The target is peptide deformylase, a metalloenzyme that removes the formyl group from the N-terminal methionine of newly made proteins. Its site here combines glycine-rich loops with neighbouring strands and helices.

Target sequence: MAIRQIRVVPDPVLRTACEPVETITPAVHQLVTDLLDTVNDPGRAGLSANQIGVSLRVFSYNIGGKLGYVINPIIVETSGEQYGEEGCLSVPNLWYPTRRADYAKVKGINLQGKEITLEGKGLMGRMLQHECDHLDGHVYLDRLEKDARRQAMRQLRSR

Starting minibinder, 63 residues: QSFEDYKYYFADHVKRLEKKYGVDEEFALYVLRYLAEQYNKGKIKSYEEIRRELEYRLRHIQY

Co-folded model of the target and the binder:
């Protein structure tokens, strides 16, 4: 059981696409435990494995205090649109309005290897899209419109 | 102090923040419950600190 240090830009682990979990090993169990412990802070909605330095396709979430995780998540459906402030544990102290689908549906597996489905609108939908982007080696700044993205990258450089 | 006492005392602040940042009551109260616990443990020292932390966490949901 460990609360892990969050990796922040420009750490290369955040720009590398994560590998699928092929076998659910004790290391994968420990990873899920660490992700759940680390996301268990009110105001943290999601956390991907690469944000704690592990390049595997796993994320945890915390929606209204209800914690969970998904192994090998795949977005299977999106619909609608939302536009609102988005921030990231790996991009500290920056927040930008970010356009996302309103609804998202993700399929993956649990630690018993059984298929699970997670879906929702609003905050849930944003979290699902945000975490899946992380697992592909993207940060939310990649989704900003040209001028905002340029400003965000300039702010990151001045750190 | 019980969580119901904190809910009553911060009710107007919670309602204002829900409207301002577009968050639902369940999430706002989840955050408030945590902050109230920290105050009871002496890790948060004042009600003003609770107000500031509540707004910060509701405004700046992190992913």
């Amino acid at each position: 059981m460990a609360i892990r240090q969050i990796r922040v830009v420009p750490d290369p682990v955040l720009r590398t696409a994560c590998e699928p979990v092929e076998t659910i090993t004790p290391a994968v169990h420990q990873l899920v435990t660490d992700l759940l412990d680390t996301v268990n802070d009110p105001g943290r909605a999601g956390l991907s494995a690469n944000q704690i330095g592990v390049s595997l396709r796993v994320f945890s979430y915390n929606i209204g205090g209800k914690l969970g995780y998904v192994i090998n998540p795949i977005i299977v459906e999106t619909s609608g649109e939302q536009y609102g402030e988005e921030g990231c544990l790996s991009v500290p102290n920056l927040w930008y309005p970010t356009r996302r689908a309103d609804y998202a549906k993700v399929k993956g597996i649990n630690l018993q290897g059984k298929e699970i489905t997670l879906e929702g609108k609003g905050l849930m939908g944003r979290m699902l899209q945000h975490e899946c982007d992380h697992l592909d080696g993207h940060v939310y700044l990649d989704r900003l419109e040209k001028d905002a993205r340029r400003q965000a990258m300039r702010q990151l450089r001045s750190r | 102090q019980s969580f119901e006492d904190y809910k009553y005392y911060f009710a107007d602040h919670v309602k204002r923040l829900e409207k301002k940042y577009g968050v639902d009551e369940e999430f706002a109260l989840y955050v408030l419950r945590y902050l109230a616990e920290q105050y009871n443990k002496g890790k948060i020292k004042s009600y003003e600190e609770i107000r500031r932390e509540l707004e910060y966490r509701l405004r700046h949901i992190q992913y």

The binder meets the target through its second helix, third helix and C-terminal tail. All structures and binding outcomes here are a model's predictions, not measurements. Each mutant is made from, and compared with, the template, meaning the best design so far.

## Mutant 1

Problem: In the binder's third helix, Y56 rests against target W95 and R59 grazes target E85. What is the predicted binding outcome of Y56H+R59K?

Solution: About unchanged, so the template stays. H56 has no steady contact, while K59 still grazes target E85. The contact made by Y56 appears dispensable.

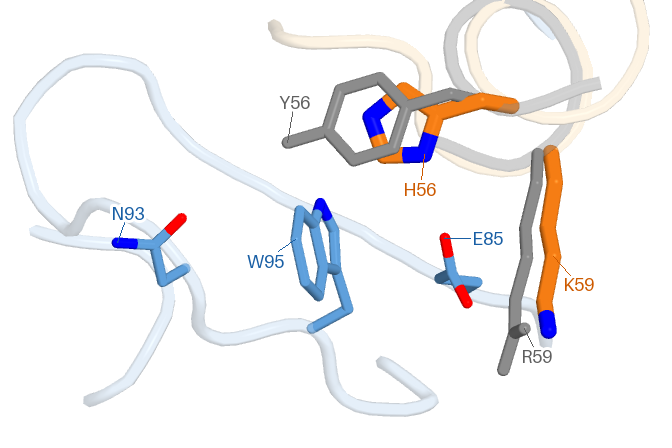
Y56H+R59K near target E85, N93 and W95, with old side chains gray, new ones orange and target residues blue. Throughout, dashed lines are the polar contacts of just the one model drawn; a bond that most other predictions lack is treated as absent in the text.

## Mutant 2

Problem: Binder H60, in the tail, hydrogen-bonds to target E85 and W95 and lies against the latter. Is H60V predicted to be affinity-enhancing, affinity-reducing or neutral?

Solution: Affinity-reducing. The mutant cannot be placed reliably on the target. Valine lacks histidine's flat, polar ring, which may explain the loss.

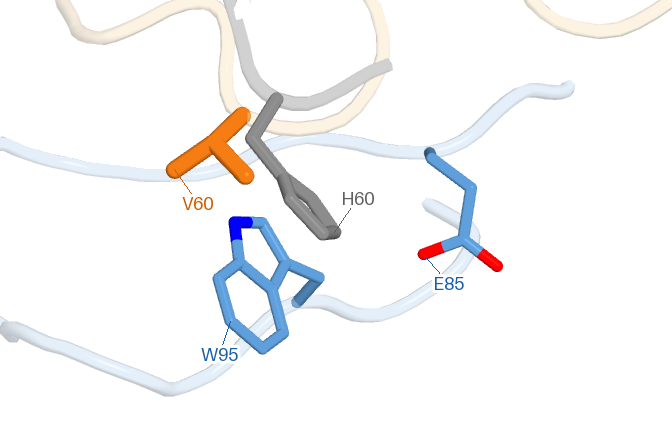
H60V beside target E85 and W95.

## Mutant 3

Problem: Binder R59 grazes target E85, and tail residue I61 brushes target G43, A45, G87 and L123. In which direction does R59Q+I61P push predicted binding?

Solution: Downward. No dependable bound arrangement emerges. Proline may restrict the tail's backbone, but the swaps are not tested separately.

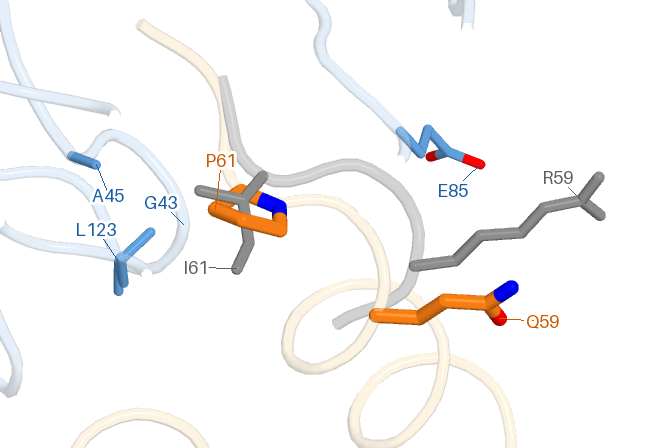
R59Q+I61P near target G43, A45, E85 and L123.

## Mutant 4

Problem: Binder F27, in the second helix, skims target G43 and G64. Binder Q62 touches target L89 and pairs backbones with target G43 and A45. Make a call on F27V+Q62E: keep, cut or indifferent?

Solution: Keep; predicted binding improves, and this becomes the template. V27 meets target L123, a suitably nonpolar partner, while E62 retains the old contacts and adds target W95. Binder E26 and I61 settle against target K66 and A45, respectively, although binder V31 loses target P42 and binder R57 loses its bonds to target D41 and P42. The binder seems to reseat itself, and neither swap can be credited alone.

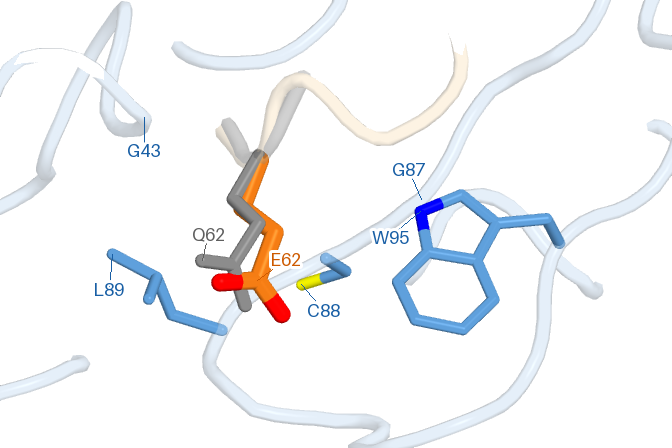
Q62E among target G43, G87, C88, L89 and W95.

## Mutant 5

Problem: Binder E26, in the second helix, forms a salt bridge with target K66. The binder's last residue, Y63, sits among target A45, E86, L123, R126, M127 and H130. Is predicted binding weaker or stronger with E26D+Y63F?

Solution: Stronger, and both swaps enter the template. D26 loses the salt bridge and only brushes target G64. F63 holds the same pocket and adds a backbone hydrogen bond to target G87. Losing the hydroxyl may let the ring seat better, though D26 could also contribute.

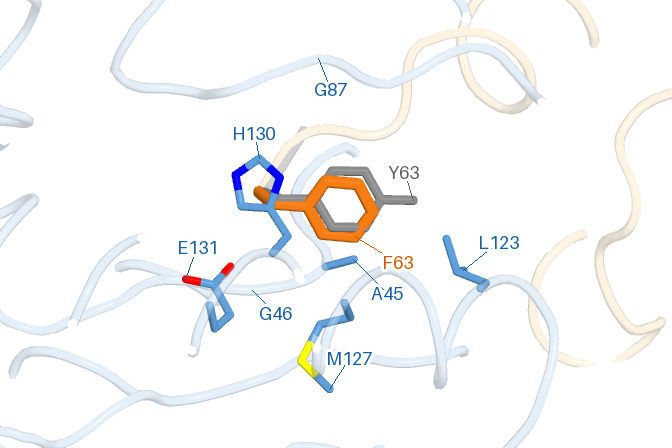
Y63F among target A45, G87, L123, M127 and H130.

## Mutant 6

Problem: Binder Y30, in the second helix, covers target P42, N62, G64 and G65, hydrogen-bonding to that asparagine. Binder E62 touches target L89 and W95. Is Y30H+E62Q a predicted gain of affinity?

Solution: No, predicted affinity falls. H30 loses target N62, and Q62 loses target W95. Histidine may be too short for this surface, but either swap could be responsible.

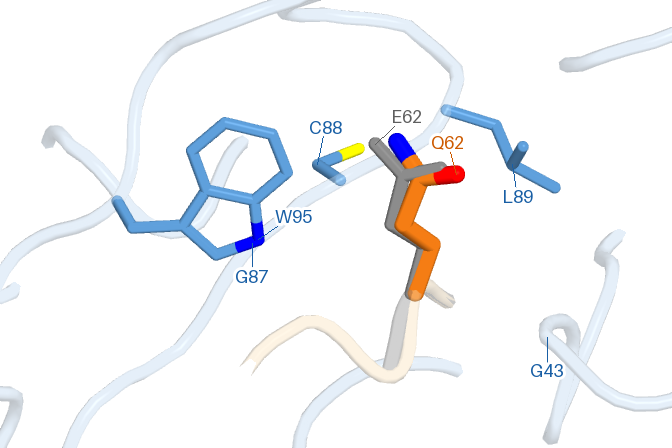
E62Q near target G43, G87, L89 and W95.

## Mutant 7

Problem: Binder I61 lies against target A45 and L123, and binder E62 against target L89 and W95. How would you characterise the outcome of I61Y+E62S?

Solution: Predicted binding is impaired. Y61 adds target G43 and R44, and binder R57 and R59 gain bonds to target P42 and E85, respectively. However, S62 loses target W95, and binder F63 loses its backbone bond to target G87. These losses may outweigh the gains.

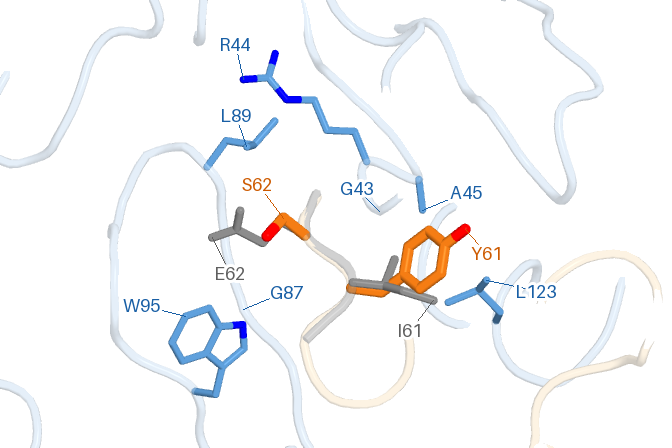
I61Y+E62S near target G43, R44, A45, L89, W95 and L123.

## Mutant 8

Problem: Binder V27 touches target L123, while binder E62 touches target L89 and W95. Would you class V27G+E62Q as affinity-enhancing, affinity-reducing or neutral?

Solution: Strongly affinity-reducing in the prediction. G27 loses target L123 and merely skims target G64, whereas Q62 keeps the glutamate's contacts. Glycine removes a nonpolar contact and may loosen the helix, though the lost charge could matter too.

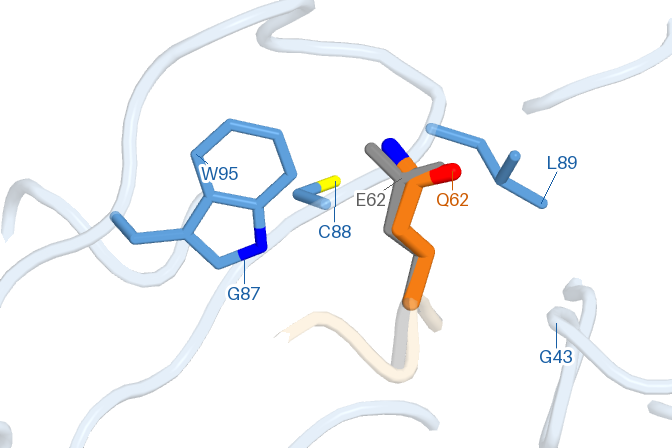
E62Q beside target G43, C88, L89 and W95.

## Mutant 9

Problem: Binder R57, in the third helix, has no steady target contact in the template. Which way does R57Y push predicted binding?

Solution: Upward, and Y57 joins the template. It lies against target P42 and G43. Proline and glycine offer a surface that probably suits a flat ring better than a flexible, charged chain.

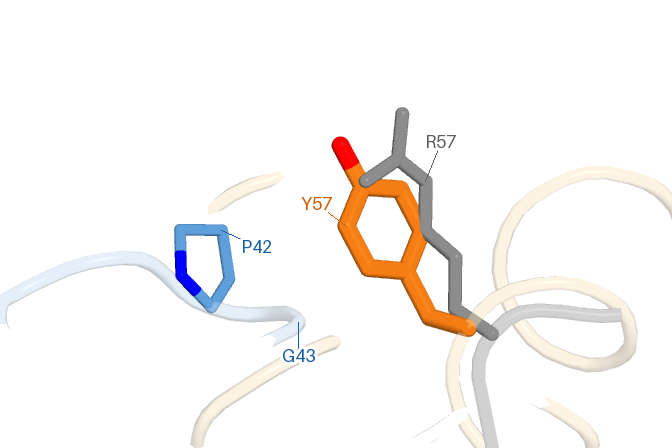
R57Y beside target P42 and G43.

## Mutant 10

Problem: Binder F63 fills the pocket of target A45, E86, L123, R126, M127 and H130, with backbone bonds to target Q51, G87 and L89. Keep, cut or indifferent: F63Q?

Solution: Cut; predicted binding worsens greatly. Q63 hydrogen-bonds to target G46 and G87 but loses target A45, Q51 and L89, although binder E62 gains a bond to that leucine's backbone. A flexible amide probably fills the pocket less well than a phenyl ring.

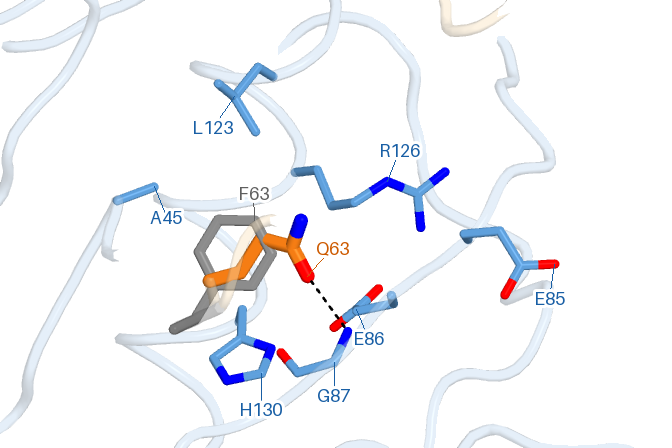
F63Q among target A45, E86, G87, L123, R126 and H130.

## Mutant 11

Problem: Binder V27 leans on target L123. Weaker or stronger: predicted binding with V27P?

Solution: Weaker. P27 still meets target L123, so the contacts do not explain the drop. Proline, like glycine, may unsettle the helix.

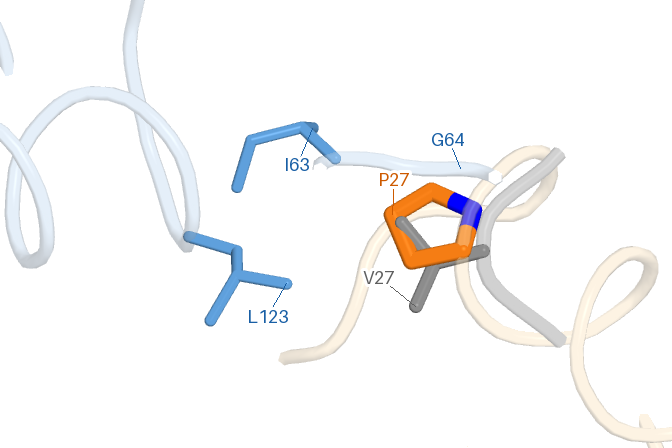
V27P near target I63, G64 and L123.

## Mutant 12

Problem: Binder I61 now rests on target L123 alone. Is I61Y a gain-of-affinity swap?

Solution: No, it reduces predicted affinity. Y61 adds target G43 and A45, and binder V27 reaches target G64, but binder F63 loses its backbone bond to target G87. The bulkier ring may disturb how the tail sits.

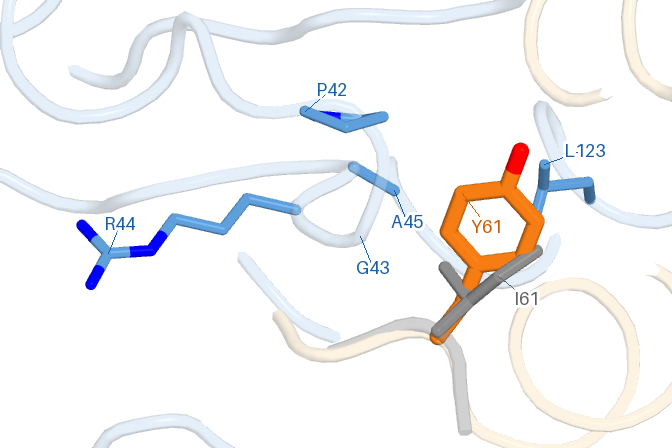
I61Y near target P42, G43, R44, A45 and L123.

## Mutant 13

Problem: Binder Y34, in the second helix, lies against target P42. What binding outcome is predicted for Y34F?

Solution: Essentially unchanged, so the template retains Y34. F34 makes the same contact, suggesting that the hydroxyl contributes little.

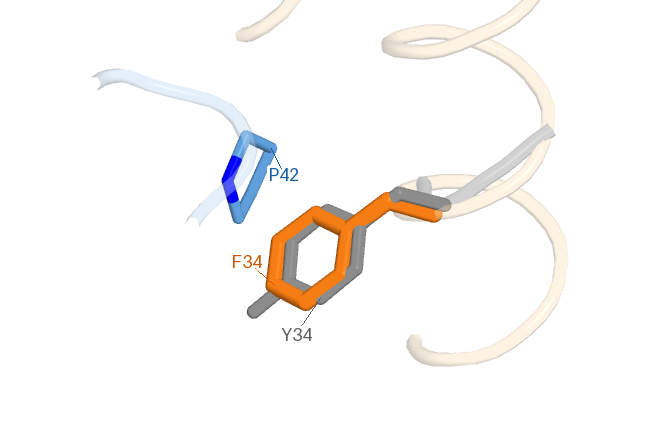
Y34F beside target P42.

## Mutant 14

Problem: Binder H60 now simply rests against target W95, and binder I61 against target L123. Is H60Y+I61Y expected to enhance affinity, reduce it or be neutral?

Solution: Predicted affinity falls sharply. Y60 adds target E85, which also forms a salt bridge with binder R59. Y61 adds target G43 and A45, and its backbone bonds to target W95. Yet binder V27 loses target L123, and binder Y30 no longer nestles against target N62. Adjacent large rings may displace the second helix.

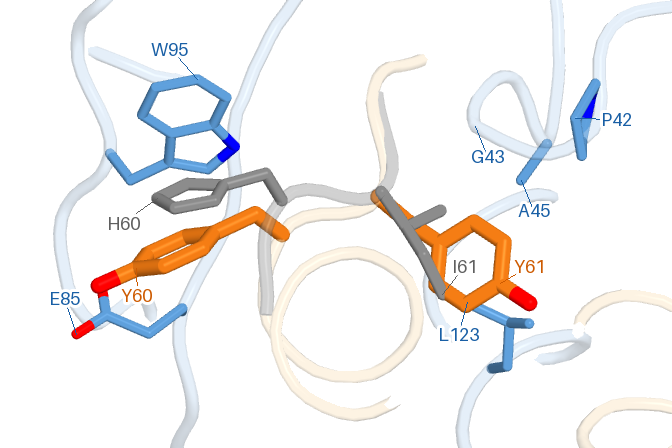
H60Y+I61Y near target G43, A45, E85, W95 and L123.

## Mutant 15

Problem: Binder H60 touches target W95, and binder F63 occupies the pocket by target M127 and H130. In which direction does H60I+F63Q move predicted binding?

Solution: Far downward. The mutant's placement is too uncertain to read contacts from. Removing either ring has already lowered predicted binding, so both swaps plausibly contribute.

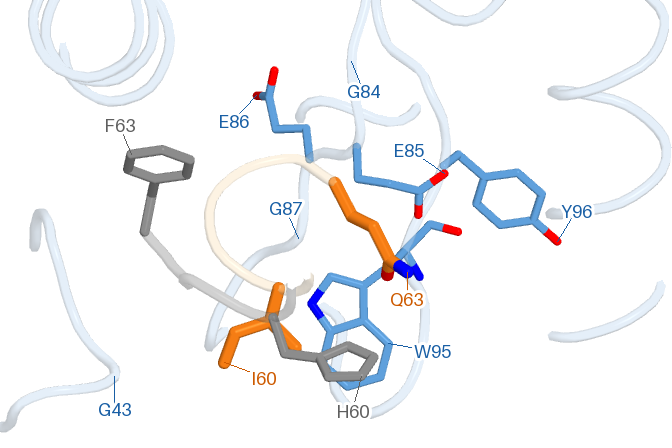
H60I+F63Q laid onto the template's pose, near target E85, E86, G87 and W95.

## Mutant 16

Problem: Binder Y30 spans target P42, N62, G64 and G65, hydrogen-bonding to the asparagine. What is your call on Y30I: keep, cut or indifferent?

Solution: Cut; predicted binding is much worse. I30 retains only target G64 and G65. The likely cause is that isoleucine has neither tyrosine's reach nor its hydroxyl.

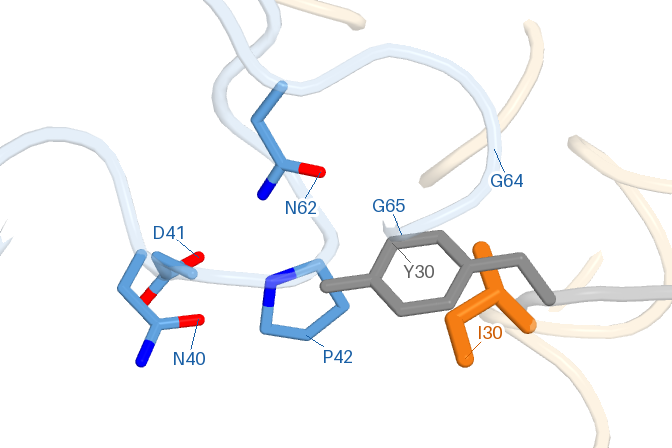
Y30I near target P42, N62, G64 and G65.

## Mutant 17

Problem: Binder Y30 bridges target P42 and N62, while binder F63 sits against target L123, M127 and H130. Does Y30L+F63H make predicted binding weaker or stronger?

Solution: Much weaker. No trustworthy complex is modelled. Leucine cannot supply tyrosine's hydrogen bond, and histidine may be too polar for the pocket, but their shares are unknown.

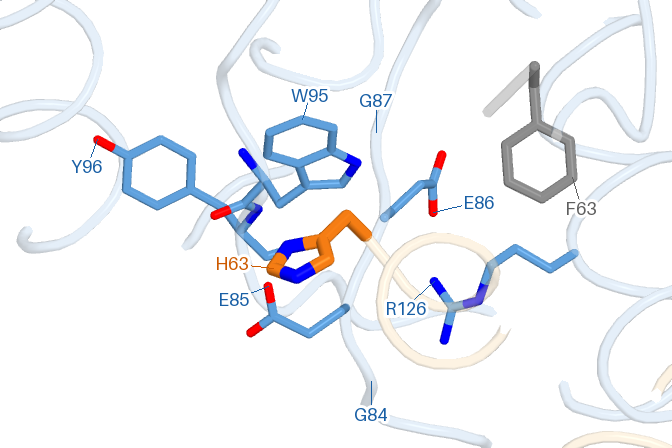
F63H laid onto the template's pose, near target E86, G87, W95 and R126.

## Mutant 18

Problem: Binder Y57 covers target P42 and G43. Does Y57N bring a gain of affinity?

Solution: No, predicted affinity drops. N57 only grazes target G43. Like arginine earlier, asparagine seems a poor substitute for a broad ring here.

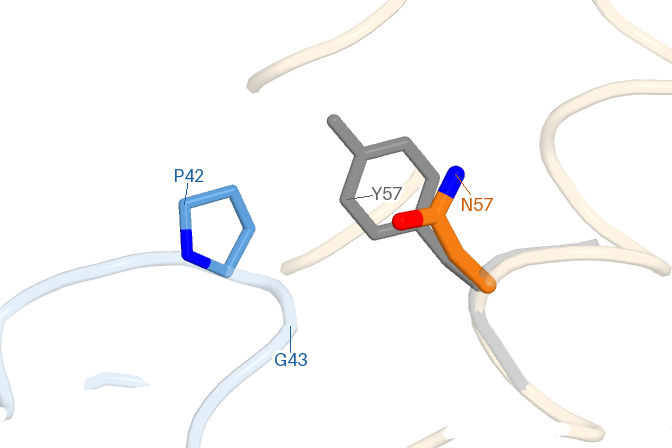
Y57N beside target P42 and G43.

## Mutant 19

Problem: Binder Y30 contacts target P42, N62, G64 and G65. Binder E62 touches target G87, L89 and W95 and pairs backbones with target G43 and A45. How would you characterise binding with Y30L+E62F?

Solution: Predicted binding is severely impaired, and the bound position is uncertain. Losing Y30 could account for this, as other swaps there suggest, so the effect of F62 remains unknown.

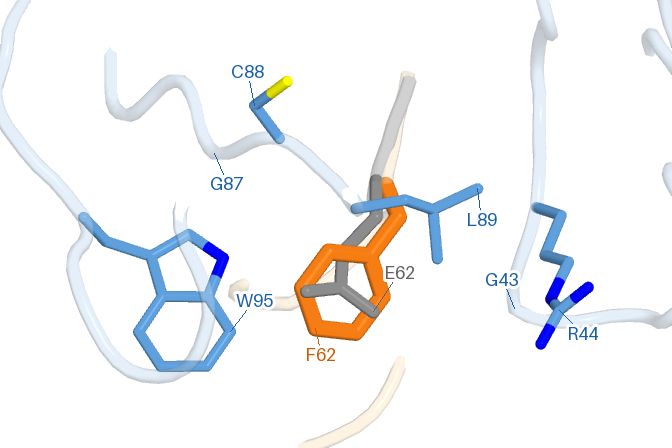
E62F near target G43, R44, G87, L89 and W95.

## The resulting design

The best design is mutant 9, carrying E26D+F27V+R57Y+Q62E+Y63F. It is predicted to bind far better than the start, with a confidently modelled interface.

Final sequence: QSFEDYKYYFADHVKRLEKKYGVDEDVALYVLRYLAEQYNKGKIKSYEEIRRELEYYLRHIEF

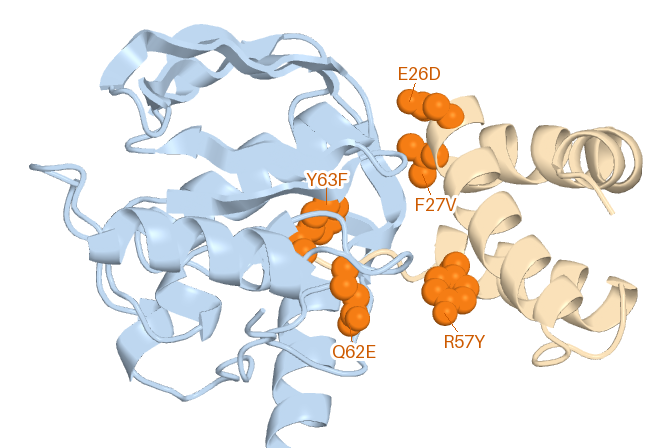
The whole final complex, with the target pale blue, the binder pale orange and side chains that differ from the start as orange spheres.

## What the target wants

The predictions favor a binder tail whose backbone hydrogen-bonds to target G43, A45, Q51, G87 and L89, ending in a nonpolar aromatic ring at position 63. Before it, they favor histidine at 60 against target W95, isoleucine at 61 against target L123, and glutamate at 62, although that position is never varied alone.

On the binder's helices, they favor tyrosine at 30 to reach target P42 and N62, tyrosine at 57 over target P42 and G43, and a compact nonpolar residue such as valine at 27. The hydroxyl of binder Y34, the contact of binder Y56 and the salt bridge to target K66 appear dispensable.

In the binder, the predictions disfavor glycine or proline at 27, shorter side chains at 30, flexible polar ones at 57, aliphatic ones at 60 and smaller polar ones at 63. They also disfavor tyrosine at 61, even though it touches more of the target.